Interviewer: The target is a gamma-glutamylcyclotransferase family protein from a Gammaproteobacteria bacterium.

Target sequence: MHQVFVYGTLKFGFANHDKMLKEERFLGSYVTIDQYPLVITGPWNSPVMFPEPGIGDFVFGEVYEVNEIKLKQLDEFEYVNLPQGFRRIKLRVKSHTDEVLIVEAYMRLRKFIKDIRSEYISNYQDKNYVHESLRRVSK

Starting binder: MKKKKKKDKERKKLMKLFRLALELLSKSSSSSSSRESYQERAQELIEKITKLQKKLRKKRKKEE

Computed backbone of the complex, before any changes:
């Protein structure tokens, strides 16, 4: 079993949650122990965390427990097999009871991001994300 | 010294707000009848946390 920290569109109530994590065990809400840069990126208003601990803010997110099959599906969803895709990075997070977990999150190298549209944020709540299914529809 | 002690107090306040926000989010996931109330209260705290973190980042940049 794997513990995955999600901070963006995979969070409960956001665009990609139902597709990817609806059936997975929710472990709770957590905040990162280190600061991380979390920004909104173009052209689709995608939230992206950079693997640069100590820069930015402490980030709110959710932890889910997934098996190896689901983890591979998440890797494909996040394009882990491409050099410019996301990478699974280990980090420490804590709960409201100070429970510390070492979890994995999908982060992307800053050098592959050409369009940063926000300051550093601590909690992704933006509703302007353009879902992949909408990117090819001319309405 | 005085600046360091003030920073520690602000960091402690920030951590207390994190704990409260996380506690409310935990309650929202365990109670369907009160979920919206807990989520709204957590969102209000997270907005305060966001403002405080931005303020602390601006202070850190000026000191560097």
């Amino acid at each position: 079993m794997h513990q995955v920290f999600v901070y963006g569109t995979l969070k409960f109530g956001f665009a990609n949650h139902d597709k990817m994590l609806k059936e997975e065990r929710f472990l709770g809400s957590y905040v990162t122990i280190d600061q991380y840069p979390l920004v909104i990126t173009g052209p689709w208003n995608s939230p992206v965390m950079f693997p640069e601990p100590g820069i930015g803010d402490f980030v709110f997110g959710e932890v889910y427990e997934v098996n190896e099959i689901k983890l591979k599906q998440l890797d494909e969803f996040e394009y882990v097999n491409l050099p410019q895709g996301f990478r699974r990075i280990k980090l420490r997070v804590k709960s409201h009871t100070d429970e510390v977990l070492i979890v994995e999150a999908y982060m992307r190298l800053r050098k592959f991001i050409k369009d940063i549209r926000s300051e550093y944020i601590s909690n992704y709540q933006d509703k302007n994300y353009v879902h992949e299914s909408l990117r090819r529809v001319s309405k | 010294m005085k600046k360091k002690k003030k920073k520690d107090k602000e960091r402690k306040k920030l951590m207390k707000l994190f704990r409260l926000a996380l506690e409310l989010l935990s309650k929202s996931s365990s109670s369907s009848s009160s979920r919206e109330s807990y989520q709204e209260r957590a969102q209000e705290l997270i907005e305060k946390i966001t403002k405080l973190q931005k303020k602390l980042r601006k202070k850190r940049k000026k000191e560097e």

All structures here, and all verdicts on whether binding rises, falls or holds, are computed rather than measured.

The first mutant combines E23P and S26D in binder helix 1. Is that a predicted improvement or a regression?

Designer: The starting binder has no reliable pose, so the old residues have no contacts to compare. The mutant is a predicted improvement and becomes the parent, the design that further mutations build on. P23 rests against target H96, while D26 hydrogen-bonds to target S29, including its backbone. Anchoring to that strand may help, but the mutations' effects can't be separated.

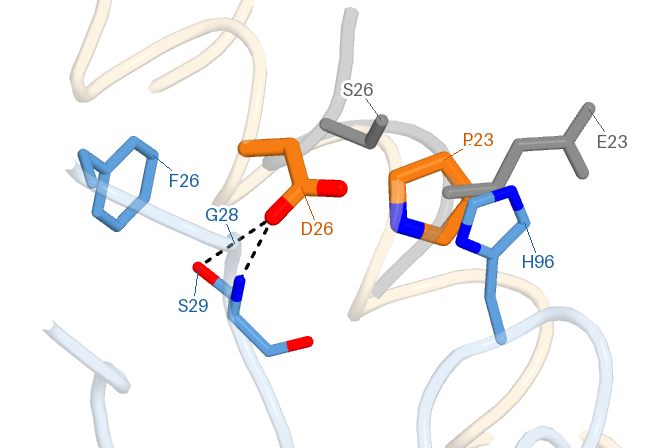
S26D and E23P with target F26, G28, S29 and H96; old side chains are gray, new ones orange and target residues blue. These views use one predicted model apiece and draw its polar contacts as dashes; the discussion ignores those that don't recur across predictions.

Interviewer: In helix 2, R57 touches target G56 and Y120 and forms salt bridges with target D57 and E119. What is the net effect of R57I?

Designer: A net loss in predicted binding, so R57 stays. The binder no longer settles into a dependable pose, probably because isoleucine has neither the charge nor the reach for those acidic loops.

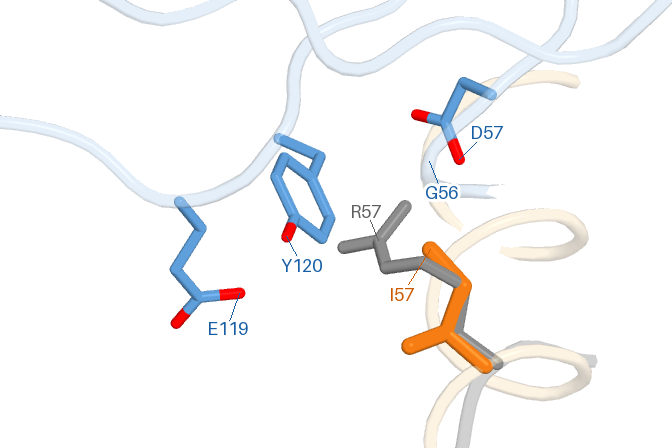
R57I laid onto the parent's pose, with target G56, D57, E119 and Y120.

Interviewer: Is modelled binding impaired by L25W, Q43A and R57Q together? L25 lies against target F60, Q43 grazes target Q125, and R57 has its salt bridges.

Designer: Yes, severely, and the parent stays. No clear pose emerges. Losing the arginine's charge is a plausible cause, though the bulky tryptophan or the alanine could contribute.

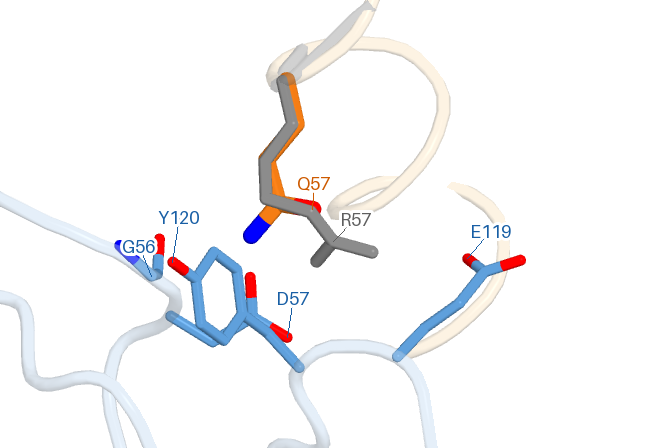
R57Q laid onto the parent's pose, with target G56, D57, E119 and Y120.

Interviewer: F18, in helix 1, contacts target V31, F58 and F60. Does F18T reduce predicted affinity?

Designer: No, it raises it, and this becomes the parent. T18 still meets V31 and F60, and binder Q53 gains a hydrogen bond to target S122. Perhaps the smaller side chain lets the helices seat better on this hydrophobic patch.

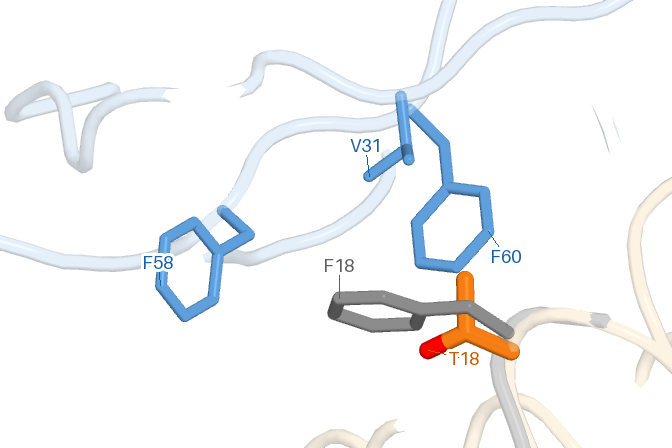
F18T with target V31, F58 and F60.

Interviewer: I49, in helix 2, also sits against target F60. Does I49L gain or lose affinity?

Designer: It is predicted to lose a great deal, so I49 stays. Leucine still touches F60, and binder A21 now does too, but binder L14 loses target F58 and R57 loses target G56. Moving the side chain's branch point seems to disturb the surrounding fit.

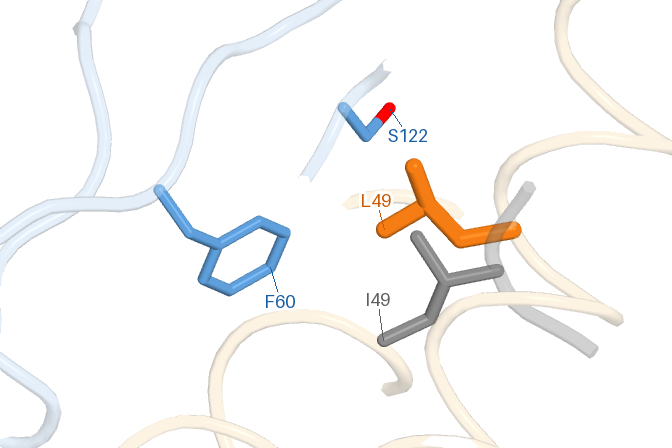
I49L with target F60 and S122.

Interviewer: P23 leans on target H96. Is P23K an improvement or a regression?

Designer: A predicted improvement, and the new parent. K23 keeps the H96 contact. Binder A21 picks up target F60, Q43 packs against target Q125, and L25 moves from F60 to target S29, while the binder's own S29 loses target F12. Removing proline may relieve strain in the helix.

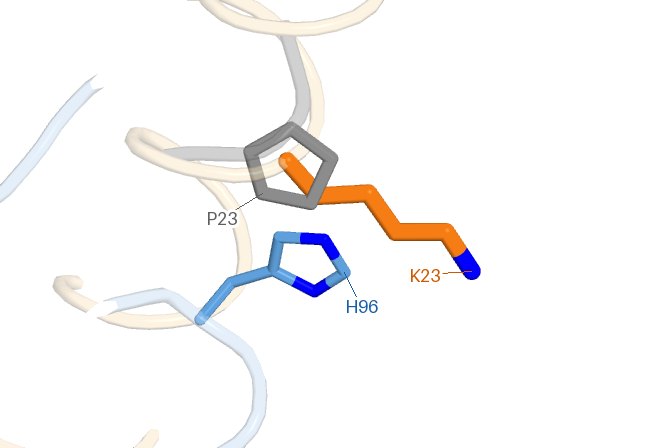
P23K with target H96.

Interviewer: K54, in helix 2, has no consistent partner on the target. What is the net effect of K54R?

Designer: No net effect in the prediction, so K54 stays. Arginine keeps the charge and only brushes target Y120, apparently too lightly to matter.

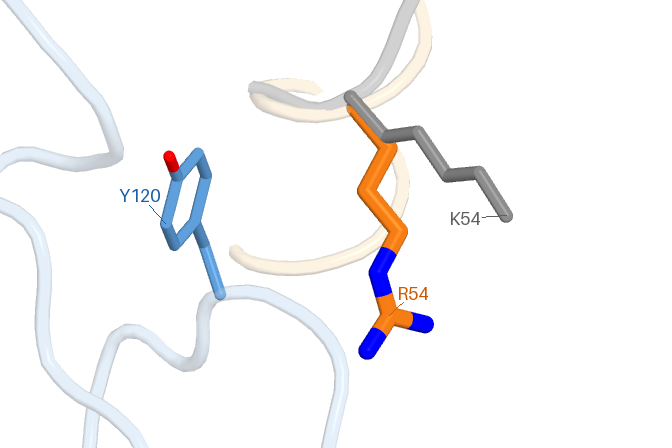
K54R with target Y120.

Interviewer: R57 now touches target G56 and Y120 and pairs with target D57. Is binding impaired by R57M?

Designer: Yes, predicted binding is impaired, and R57 stays. Methionine contacts target Q35 instead, and the interface shifts: binder Q43 gains a hydrogen bond to target N123, but L14 loses target F58 and I49 loses target F60. Length without positive charge seems insufficient here.

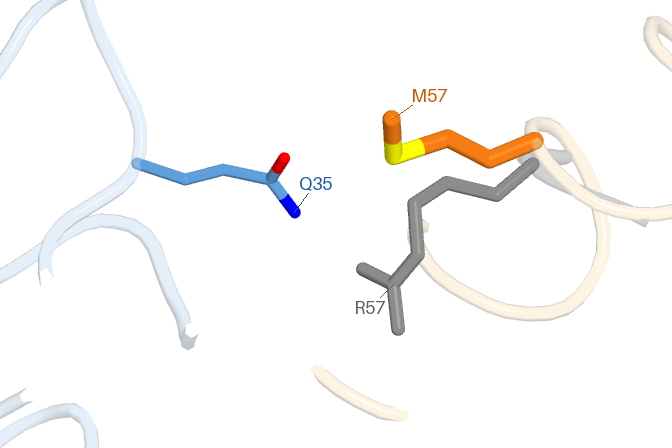
R57M with target Q35, the parent laid onto the mutant's pose.

Interviewer: D26 hydrogen-bonds to target S29 and its backbone. Does D26E reduce the expected affinity?

Designer: Yes, it reduces it, so D26 stays. Glutamate bonds to target H96 instead, while binder L25 loses target S29 and Q53 loses target S122. The charge is unchanged, which suggests that aspartate's shorter reach suits the strand.

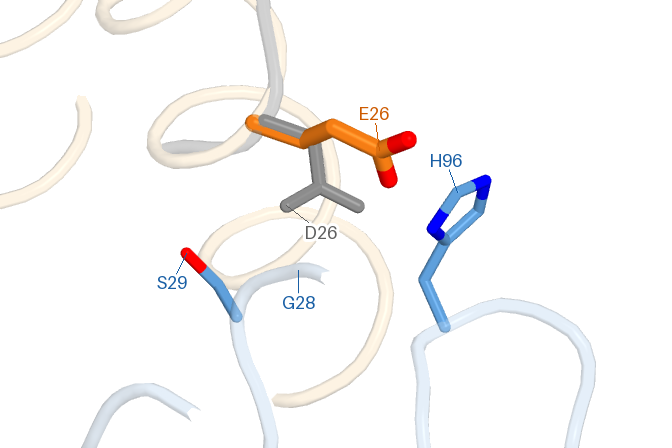
D26E with target G28, S29 and H96.

Interviewer: In helix 2, I46 contacts target F60 and N123, and I49 shares F60. Does combining I46M and I49F gain or lose affinity?

Designer: It loses heavily in the prediction, and both isoleucines stay. M46 keeps the same partners and F49 adds target F58, yet binder L14 loses F58, R57 loses target G56, and R60 loses a hydrogen bond to target Q35. The pattern resembles I49L, hinting at position 49, though M46 may share the blame.

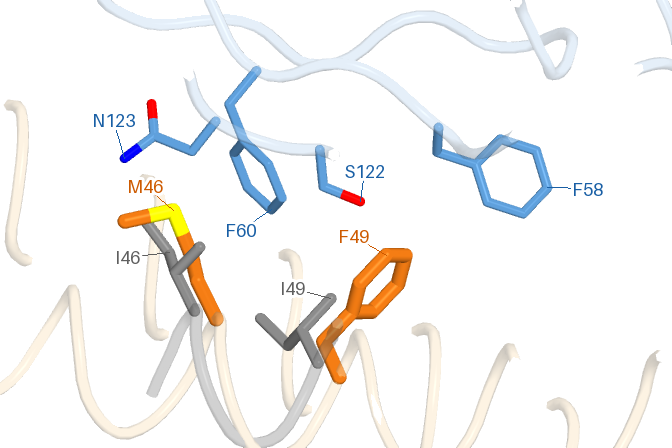
I46M and I49F with target F58, F60, S122 and N123.

Interviewer: L22 nestles among target S29, Y30, V31, F60, S95 and H96. D26 bonds to target S29, and Q43 touches target Q125. Is the L22Y, D26P, Q43Y mutant an improvement or a regression?

Designer: A large predicted regression, so the parent stands. The model finds no convincing pose. Tyrosine may overfill the leucine's site, and proline cannot make aspartate's hydrogen bonds, but no single cause is isolated.

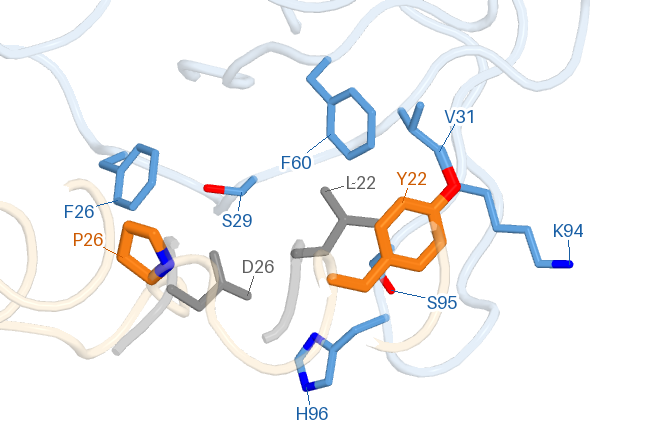
L22Y and D26P with target F26, S29, V31, F60, K94, S95 and H96.

Interviewer: Binder S29 touches target F26, while binder L20 and L45 make no lasting target contact. What is the net effect of L20E, S29M and L45V?

Designer: A net gain in predicted binding, and all three carry forward. M29 spans target F12 and F26, while E20 and V45 remain without partners and binder Q53 loses its bond to target S122. Methionine's flexible, nonpolar chain plausibly suits those rings, but the other mutations could act through the binder's fold.

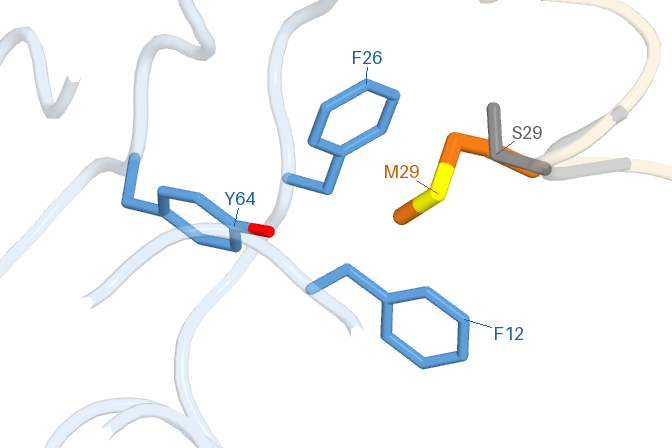
S29M with target F12, F26 and Y64.

Interviewer: D26 bonds to target S29, M29 covers target F12 and F26, and T50 in helix 2 hydrogen-bonds to target S122. Is binding impaired by D26N, M29F and T50H?

Designer: Yes, predicted binding falls sharply, and the parent stays. N26 keeps the backbone bond to target S29 and adds one to target H96, and F29 meets the same rings. H50 only skims target D57, Y120 and S122. Losing threonine's bond or aspartate's charge could matter, as could phenylalanine's rigidity.

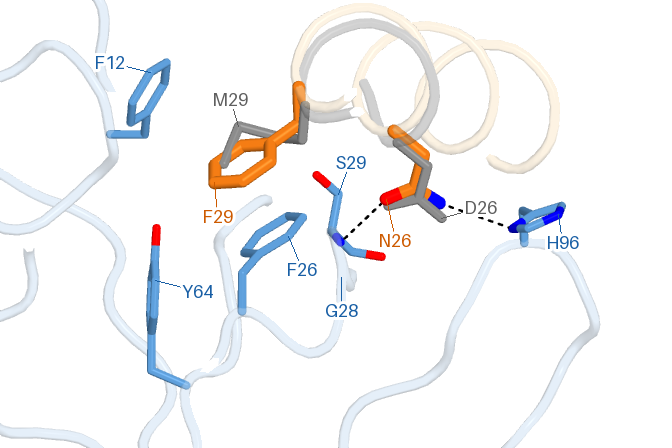
D26N and M29F with target F12, F26, G28, S29, Y64 and H96.

Interviewer: Q53, in helix 2, lies against target D57 and F58 and hydrogen-bonds to the F58 backbone. Does Q53Y reduce affinity?

Designer: No, predicted affinity is about the same, and Q53 stays. Tyrosine packs against target F58 and Q35, hydrogen-bonding to the latter. Binder L25 regains target F60, but L14 loses F58, and T18 loses target V31 and F60. The gains and losses appear to cancel.

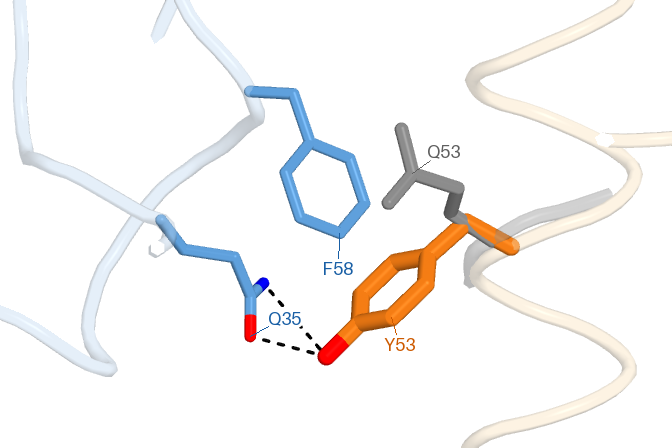
Q53Y with target Q35 and F58, the parent laid onto the mutant's pose.

Interviewer: K23 rests on target H96. Does K23G gain or lose affinity?

Designer: Neither; modelled affinity is conserved, and K23 stays. Glycine has only a faint contact with H96, so lysine's packing seems dispensable. That fits the idea that its earlier benefit comes from replacing proline.

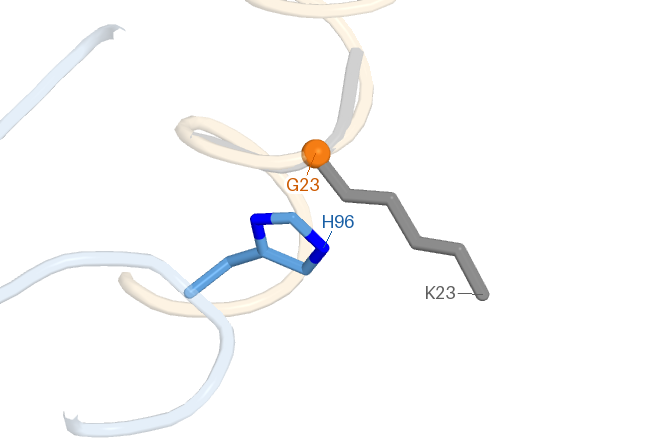
K23G with target H96.

Interviewer: M29 contacts target F12 and F26, and Q53 holds target D57 and F58. Is M29E with Q53M an improvement or a regression?

Designer: A large predicted regression, and neither is kept. E29 still touches the rings but puts negative charge near target E62. M53 contacts F58 without the backbone hydrogen bond. Since Q53Y tolerates losing that bond, repulsion is the likelier explanation, though the pair leaves it uncertain.

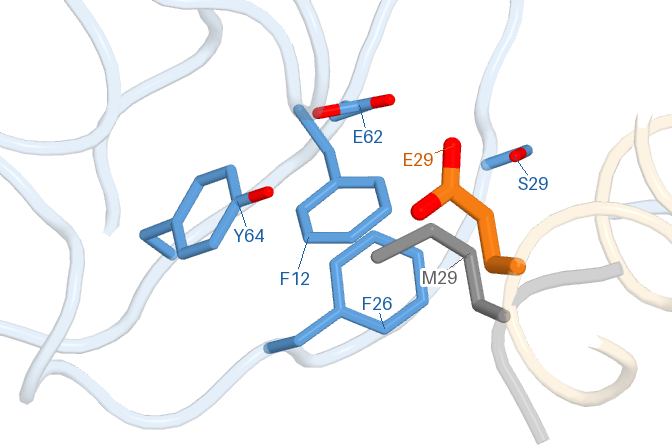
M29E with target F12, F26, S29, E62 and Y64.

Interviewer: Which design is best overall?

Designer: The parent carrying F18T, L20E, E23K, S26D, S29M and L45V relative to the start. It has a confident modelled interface and far better predicted binding.

Its sequence: MKKKKKKDKERKKLMKLTREALKLLDKSMSSSSSRESYQERAQEVIEKITKLQKKLRKKRKKEE

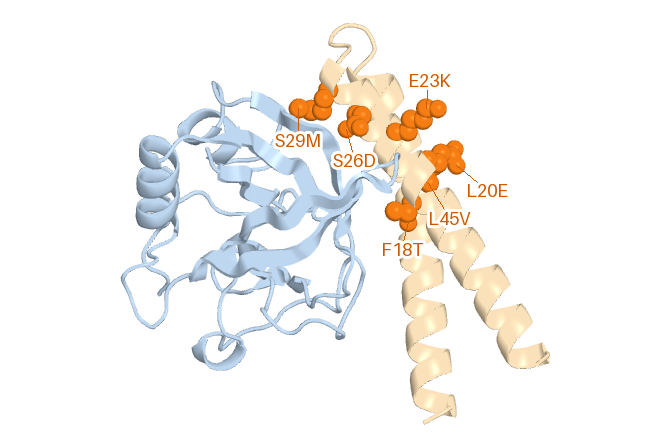
The whole final complex, with the target pale blue, the binder pale orange and side chains that differ from the start as orange spheres.

Interviewer: What does this target want from a binder?

Designer: The predictions favor a close fit over target V31, F58 and F60, supplied by binder L14, T18, A21, L22, I46 and I49. Shape counts: threonine does better than phenylalanine at 18, and isoleucine much better than leucine at 49.

Around that patch, they favor a short aspartate at binder 26 for target S29 and a positive arginine at binder 57 for target D57. Methionine at binder 29, against target F12 and F26, and T50, bonding to target S122, belong to the best design but are never changed alone. Binder R19 and K54 add modelled salt bridges to target D98 and E119. Binder positions 23, 53 and 54 each tolerate a substitute.

The predictions argue against a neutral residue at binder 57, glutamate at 26 and proline at 23. More tentatively, since the evidence comes from combined mutations, they disfavor aromatic bulk at binder 22 or 49 and negative charge at 29, next to target E62.